The target is a bacterial plasmid stabilization system protein.

Target sequence: MYRIVFHKLVEEDLKKIDKSDVEKIFKTIEKKLMIDPISFGKPLIGELKGCRRLRIGIYRVVYRFDGEKVLVFILKIGFRRNSEVYMEAAKRINLPKVMC

Starting nanobody, numbered sequentially along the chain: QVQLVESGGGSVQAGGSLRLSCAASGYSLRLMDVGWFRQAPGKEREGVAALLPFIFKTYYADSVKGRFTVSLDNAKNTVYLQMNSLKPEDTALYYCAAAEGTGGGGLRPSDYDYWGQGTQVTVSA

Modelled complex:
Amino acid sequence: MYRIVFHKLVEEDLKKIDKSDVEKIFKTIEKKLMIDPISFGKPLIGELKGCRRLRIGIYRVVYRFDGEKVLVFILKIGFRRNSEVYMEAAKRINLPKVMC
Amino acid sequence: QVQLVESGGGSVQAGGSLRLSCAASGYSLRLMDVGWFRQAPGKEREGVAALLPFIFKTYYADSVKGRFTVSLDNAKNTVYLQMNSLKPEDTALYYCAAAEGTGGGGLRPSDYDYWGQGTQVTVSA
Repeated sequence: MYRIVFHKLVEEDLKKIDKSDVEKIFKTIEKKLMIDPISFGKPLIGELKGCRRLRIGIYRVVYRFDGEKVLVFILKIGFRRNSEVYMEAAKRINLPKVMC
Repeated sequence: QVQLVESGGGSVQAGGSLRLSCAASGYSLRLMDVGWFRQAPGKEREGVAALLPFIFKTYYADSVKGRFTVSLDNAKNTVYLQMNSLKPEDTALYYCAAAEGTGGGGLRPSDYDYWGQGTQVTVSA
């Protein structure tokens, strides 16, 4: 089972999301990404090569994982609109914790 | 990076109550595993309570179950330990701890990466 580590800026992402939807997002991450981060998300390309995205209704979770350390690193949680979530996740990829 | 500051300790007679606070800076506690620990003189540090906000779980040591309650105020980035029906055996230095990697935390000190300096709780007979 994978441990989940959040980028520190994810708290700012969550402040924009209704409390009930934050709970749904957390439960979905637990049920899917903690179990199988490969099967439930799809790979991204370009600046986000090596990252994946998970769809949760109108939300997108951008993440990467390390199978050796058994870690999922959540980069960004955002709305699906005009690729905004992916552009902002790309800015964060240059600030990863040591997990990668 | 993450700094934890405990407060709310003090002296109280048996049967009394105290509320400990753990204020965090540098990272949001709702995205971490948080634990309360205590250490009496001459004893090993032991887990008292843990709060895992991401997976909506709490844990308590058997010795405090039903008397202590852990909670989070996300707006203040602060975790509380409400301690009721205090006993002299609860006398100890109480520590707040936190860990990245949500979901792996429990009542073992090795589960945690960041530690506060502690706040003293003294319960007189």

All structures and binding effects here are computed estimates that only experiments could confirm.

## Trial 1: I55R

The I55R variant was predicted to leave the nanobody far better able to bind the target. In CDR2, I55 had rested against the target's helical E30, offering only hydrocarbon to an acidic side chain. Arginine kept that contact, added a salt bridge to E30 and reached the target's M34. Its length and positive charge probably both suited this spot. The variant became the current lead.

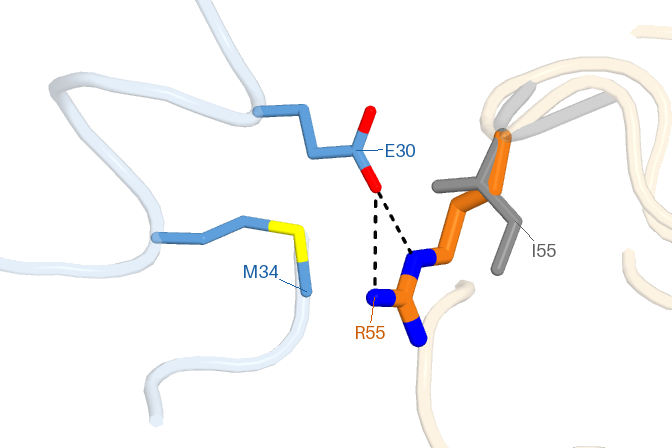
I55R beside target E30 and M34, with the old side chain in gray, the new one in orange and target residues in blue. In every panel, a dashed line is a polar contact in that particular model; the text follows the consensus of the predictions, so the two can differ.

## Trial 2: R30T/P53R/F56T

In the R30T/P53R/F56T variant, the modelled interaction was far weaker than in the current lead, and no reliable pose emerged. The binder's R30, in CDR1, had formed a salt bridge with target E11 and lain against L14. In CDR2, P53 had grazed target F26, while F56 had covered E23, F26 and K27. Losing the R30 charge is a plausible cause, though the edits were not separated.

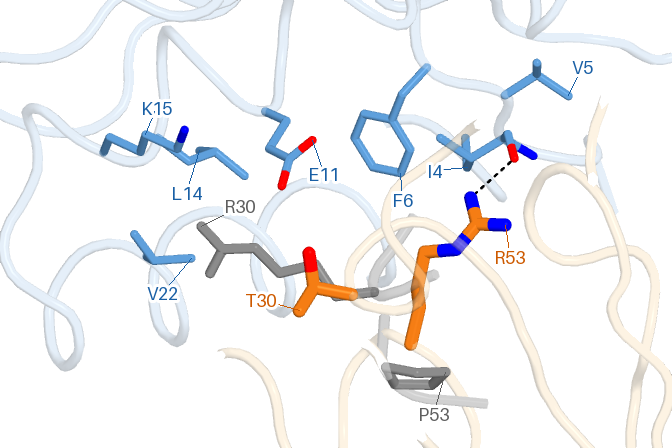
R30T and P53R, with target residues including F6, E11 and L14.

## Trial 3: R55M

With R55M in place, the binder was expected to underperform the current lead. Methionine only brushed target E30, losing the salt bridge and the contact with M34. Since methionine is also long and flexible, length alone seemed insufficient here, and arginine's charged tip probably mattered. R55 stayed.

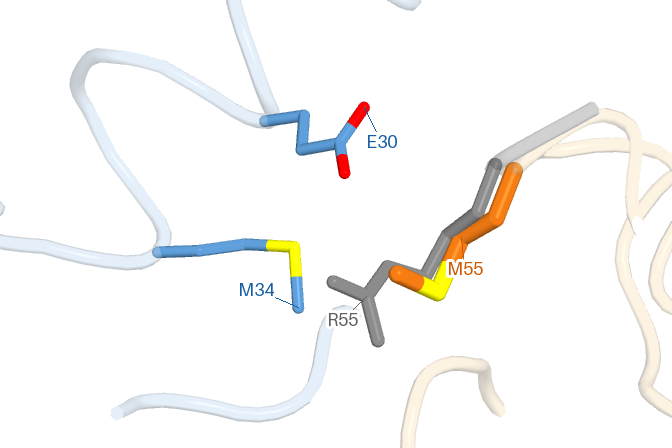
R55M beside target E30 and M34.

## Trial 4: E100L

Predicted binding with E100L held about steady. Leucine at this CDR3 position lay against the target's C-terminal V98 and M99, as glutamate had, and the binder's G101 gained a backbone hydrogen bond to target R3. A greasier side chain brought no clear benefit, and the edit was not kept.

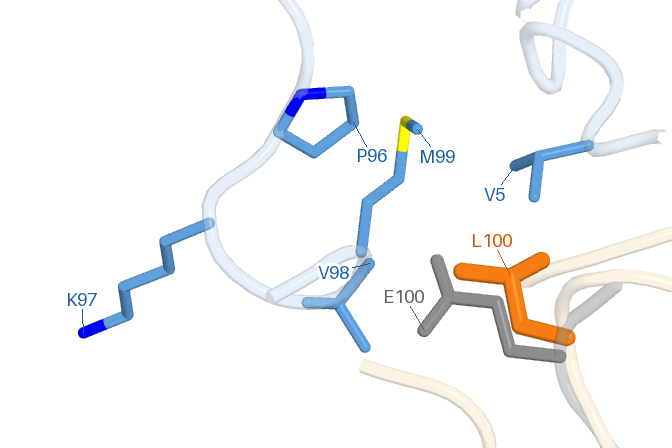
E100L with target V5 and the stretch from P96 to M99.

## Trial 5: L31I/R55F/E100L

For L31I/R55F/E100L, the computed standing was far below the current lead. In CDR1, L31 had nestled among target F6, V10, E11 and F26, but isoleucine reached only F6. F55 still touched target E30 and M34 without a salt bridge, while L100 touched M99 and made a backbone hydrogen bond to R3. The binder's S28 and N74 lost their hydrogen bonds to target E11. E100L had been neutral alone, so the other edits were the likelier causes.

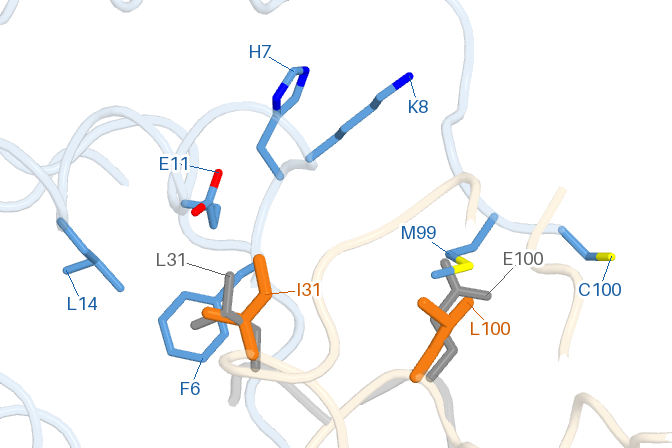
L31I and E100L, with target residues including F6, E11, L14 and M99.

## Trial 6: S28N/L31D/G104D

The S28N/L31D/G104D variant was predicted to be much less able to bind, and it had no dependable pose. The binder's S28 had hydrogen bonded to target E11, and G104 in CDR3 had skimmed R3. Aspartate at 31 would put a negative charge in a largely hydrophobic patch next to target E11, a likely mismatch, although the other edits may have contributed.

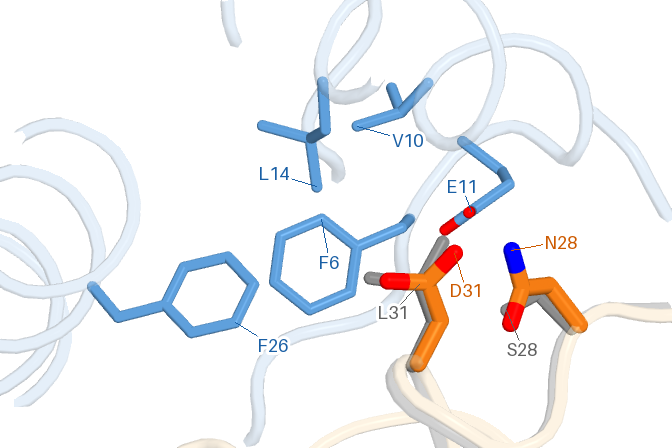
L31D and S28N laid onto the earlier design's pose, with target F6, V10, E11, L14 and F26.

## Trial 7: F56D

In the F56D variant, the modelled interaction was about as strong as in the current lead. The binder's phenylalanine had lain across target E23, F26 and K27, whereas aspartate made no lasting contact. The ring therefore seemed dispensable, which also made F56T a less likely culprit in trial 2. The edit was not carried forward.

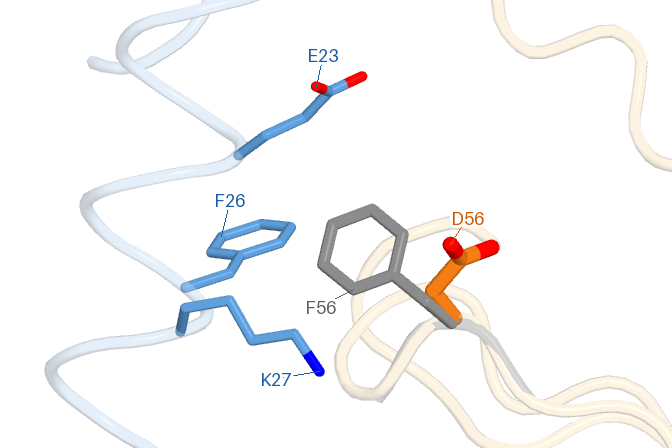
F56D near target E23, F26 and K27.

## Trial 8: E100P/G101P/T102G

With E100P/G101P/T102G in place, the binder was expected to outperform the current lead. The backbone hydrogen bond to the target's strand residue I4 passed from T102 to P101, whose glycine predecessor had only grazed that strand. P100 lay against target R3, V5 and M99 and made a backbone hydrogen bond to R3, while G102 touched the target only lightly. The binder's D113 gained a salt bridge with R3, though L31 lost contact with V10.

Adjacent prolines restrict a backbone and may have held CDR3 in a shape suited to the strand, but no edit was isolated. All three entered the current lead.

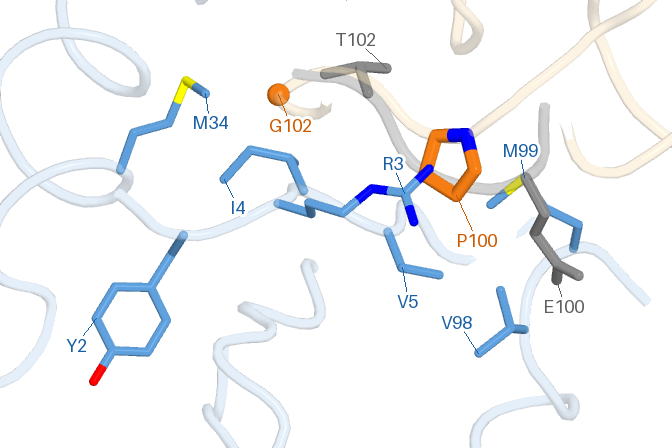
E100P and T102G, with target residues including R3, I4, V5 and M99.

## Trial 9: L31Q/R55G/D111N

Predicted binding with L31Q/R55G/D111N worsened sharply, and the complex could not be placed with confidence. The edits put a polar group where L31 had met target F6, removed the side chain that paired with target E30, and neutralized CDR3's D111, which had been in slight contact with R3. The first two were plausible causes, but their shares were unknown.

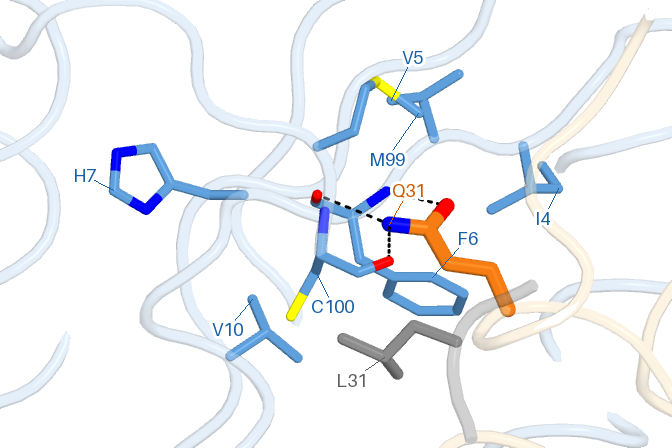
L31Q with target residues including F6, H7 and V10.

## Trial 10: P100L/G103P/Y114W

The computed result for P100L/G103P/Y114W fell below the current lead. L100 kept contact with target R3 and V5 but lost M99 and the backbone hydrogen bond to R3. P103 reached target M1. W114 stayed against target M99, without the hydrogen bond that tyrosine had made to the V98 backbone. Beyond CDR3, the binder's Y27, S28 and F54 lost contacts with target K8, E11 and I4 respectively, suggesting a wider shift in the fit.

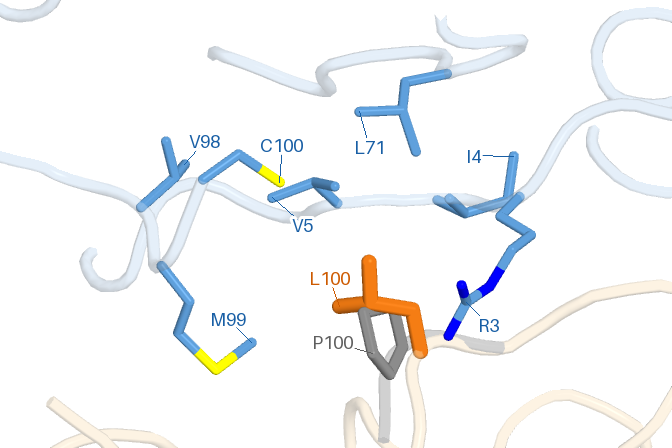
P100L with target residues including R3, V5, V98 and M99.

## Trial 11: G102S

The G102S variant was predicted to bind about as well as the current lead. Like glycine, serine only skirted target Y2, R3 and M34, although the binder's P101 settled against I4. Either small residue seemed to fit, and glycine was retained.

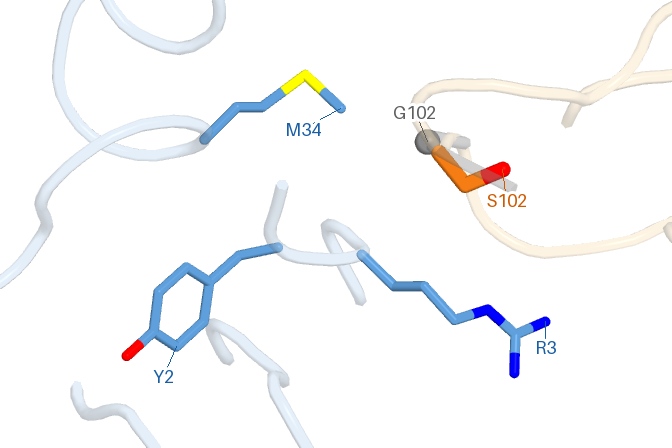
G102S near target Y2, R3 and M34.

## Trial 12: G26I/Y27R/G103F

In the G26I/Y27R/G103F variant, the modelled interaction was much weaker than in the current lead, with no trustworthy pose. CDR1's Y27 had hydrogen bonded to the backbone of target F6 and rested against F6, K8 and M99. The binder's G26 and G103 had just grazed target K8 and R3 respectively. Losing the tyrosine ring could have hurt, as could replacing flexible glycines with bulky residues.

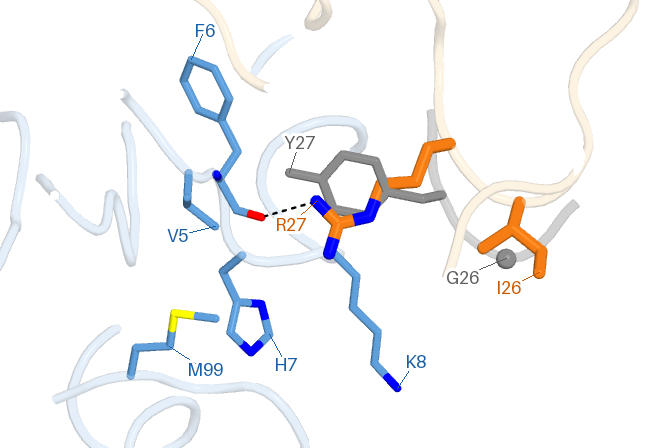
Y27R and G26I, with target residues including F6, K8 and M99.

## Trial 13: Y27H/A99P/G103L

With Y27H/A99P/G103L in place, the binder was expected to fall far short of the current lead. Histidine still met target K8 and M99, but lost both the hydrogen bond and the packing at F6, perhaps because it is shorter than tyrosine. In CDR3, P99 lost alanine's light touch on target R3, while L103 remained marginal. The binder's L31 and R55 gained contacts, but F54 lost target I29 and E30, and N74 lost its hydrogen bond to E11.

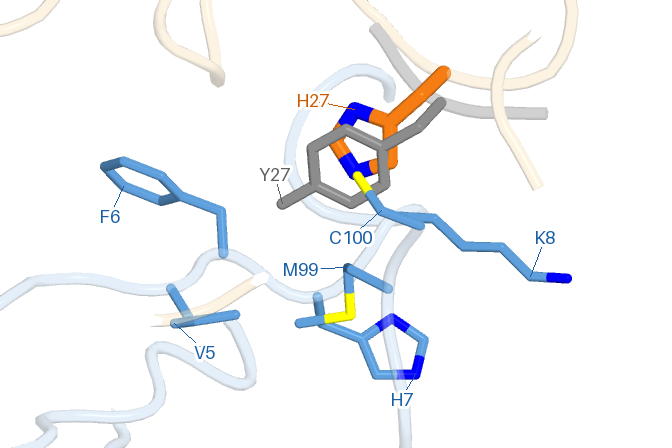
Y27H with target residues including F6, K8 and M99.

## Trial 14: M32L/G105P/D111E

Predicted binding with M32L/G105P/D111E improved. In CDR1, L32 lay against target M99 as methionine had, while neither P105 nor E111 in CDR3 made a persistent contact. The binder's Y114 gained a hydrogen bond to the M99 backbone, and R55 lost its salt bridge with target E30, so that pairing was apparently not indispensable. The contacts did not explain the gain well, though a stiffer CDR3 was one possibility. All three edits were carried into the current lead.

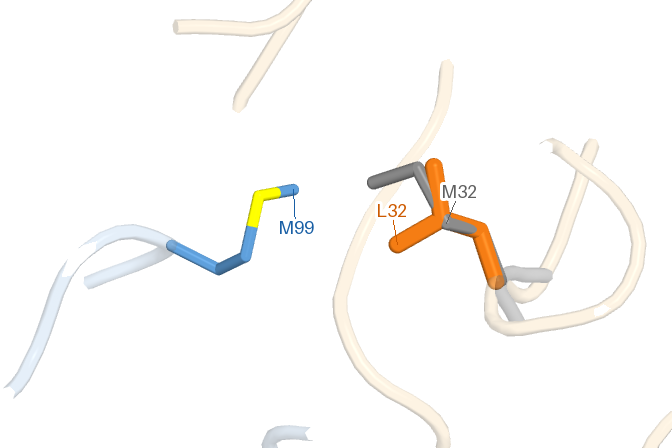
M32L beside target M99.

## Trial 15: L31W

For L31W, the computed standing was far below the current lead. Tryptophan kept leucine's contacts with target F6 and E11 and added L14 and F26. However, the binder's Y27 lost its packing against F6 and K8, and S28 lost its hydrogen bond to E11. The larger ring probably displaced the neighboring part of CDR1. As a single edit, this was the clearest evidence that position 31 needed a close fit.

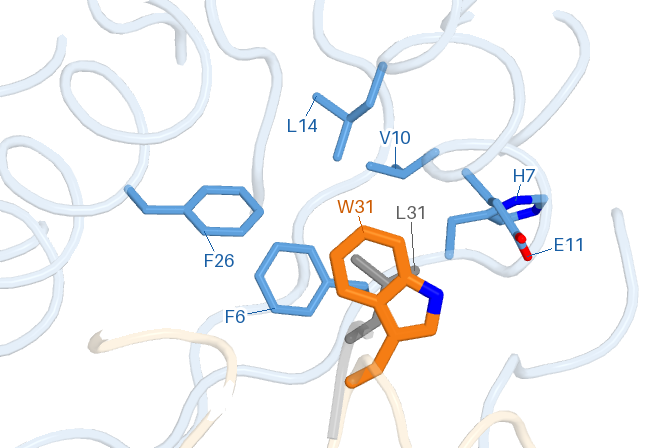
L31W with target residues including F6, E11, L14 and F26.

## Trial 16: Y27V/R30T/P100F

The Y27V/R30T/P100F variant was predicted to be far less able to bind. V27 had no stable contact with the target, and T30 only brushed E11, giving up the salt bridge and the contact with L14. F100 added target R3 to proline's V5 and M99 contacts, and R55 regained its salt bridge with E30. Those gains apparently could not offset the losses, most conspicuous in CDR1.

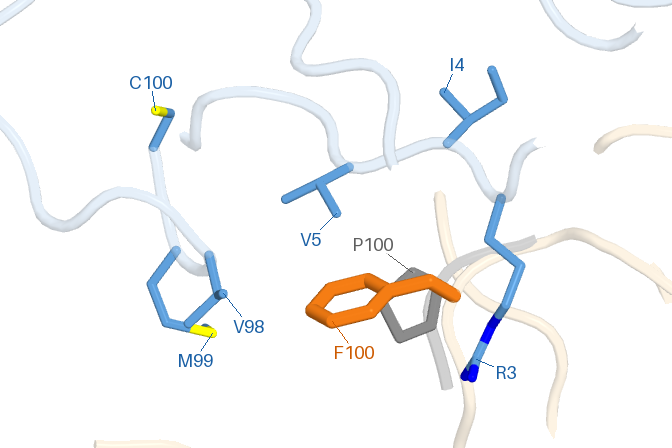
P100F with target residues including R3, V5 and M99.

## Trial 17: Y27R/L31I/P101K

In the Y27R/L31I/P101K variant, the modelled interaction was far weaker than in the current lead. R27 kept the hydrogen bond to the target's F6 backbone and formed a salt bridge with E11, but the binder's R30 and S28 lost their own polar links to E11. I31 again reached only F6. K101 made a backbone hydrogen bond to target R3 in place of proline's bond to I4. R27 may have competed with R30 for the same glutamate, though no edit was tested alone.

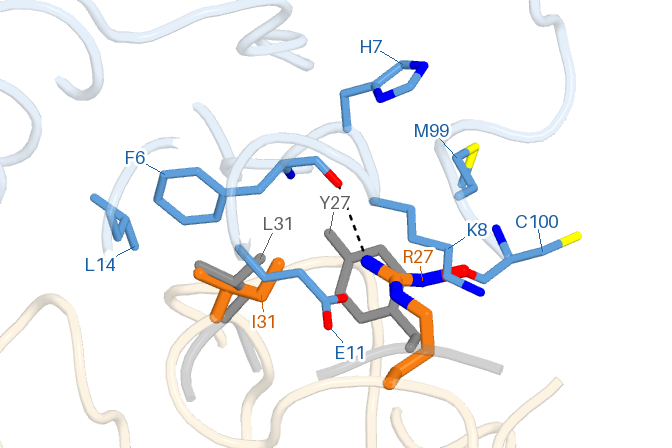
Y27R and L31I, with target residues including F6, K8, E11 and L14.

## Final design and target preferences

The best design came from trial 14 and carried M32L/I55R/E100P/G101P/T102G/G105P/D111E. It was predicted to bind far better than the starting nanobody, with a confidently modelled interface.

Final sequence: QVQLVESGGGSVQAGGSLRLSCAASGYSLRLLDVGWFRQAPGKEREGVAALLPFRFKTYYADSVKGRFTVSLDNAKNTVYLQMNSLKPEDTALYYCAAAPPGGGPGLRPSEYDYWGQGTQVTVSA

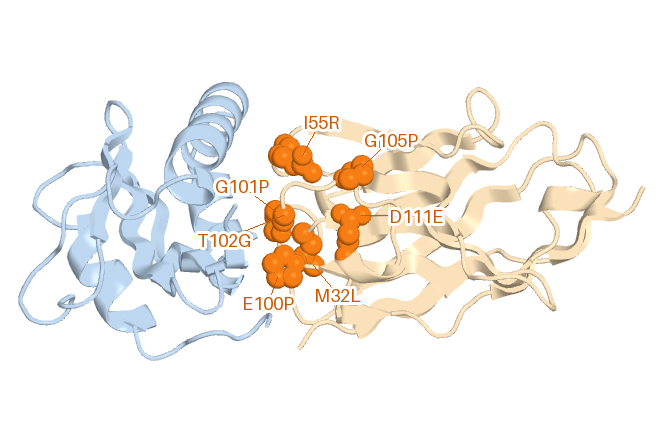
The final complex, with the target in pale blue, the binder in pale orange and side chains that differ from the start as orange spheres.

The predictions favored keeping the binder's CDR1 contacts intact: tyrosine at 27 against target F6, K8 and M99, and S28 and R30, along with framework N74, making polar contacts to target E11. At 31 they favored leucine against target F6, since every variant with a bulkier, beta-branched, polar or acidic residue there fared far worse, although only tryptophan was tested alone.

In CDR2, the models placed F54 in a largely hydrophobic patch formed by target I4, F6, F26, I29 and M34, but it was never edited. They favored arginine at 55, beside target E30, over isoleucine or methionine. Position 56 tolerated losing its ring.

In CDR3, the predictions favored the P100, P101 and G102 combination along the target's R3 to V5 strand, with serine also tolerated at 102. D113 paired with target R3, while Y114 and CDR1's L32 met target M99. L32, P105 and E111 were favored only as a set. Above all, the predictions argued against adding bulk or new contacts at the expense of the CDR1 fit around target F6 and E11.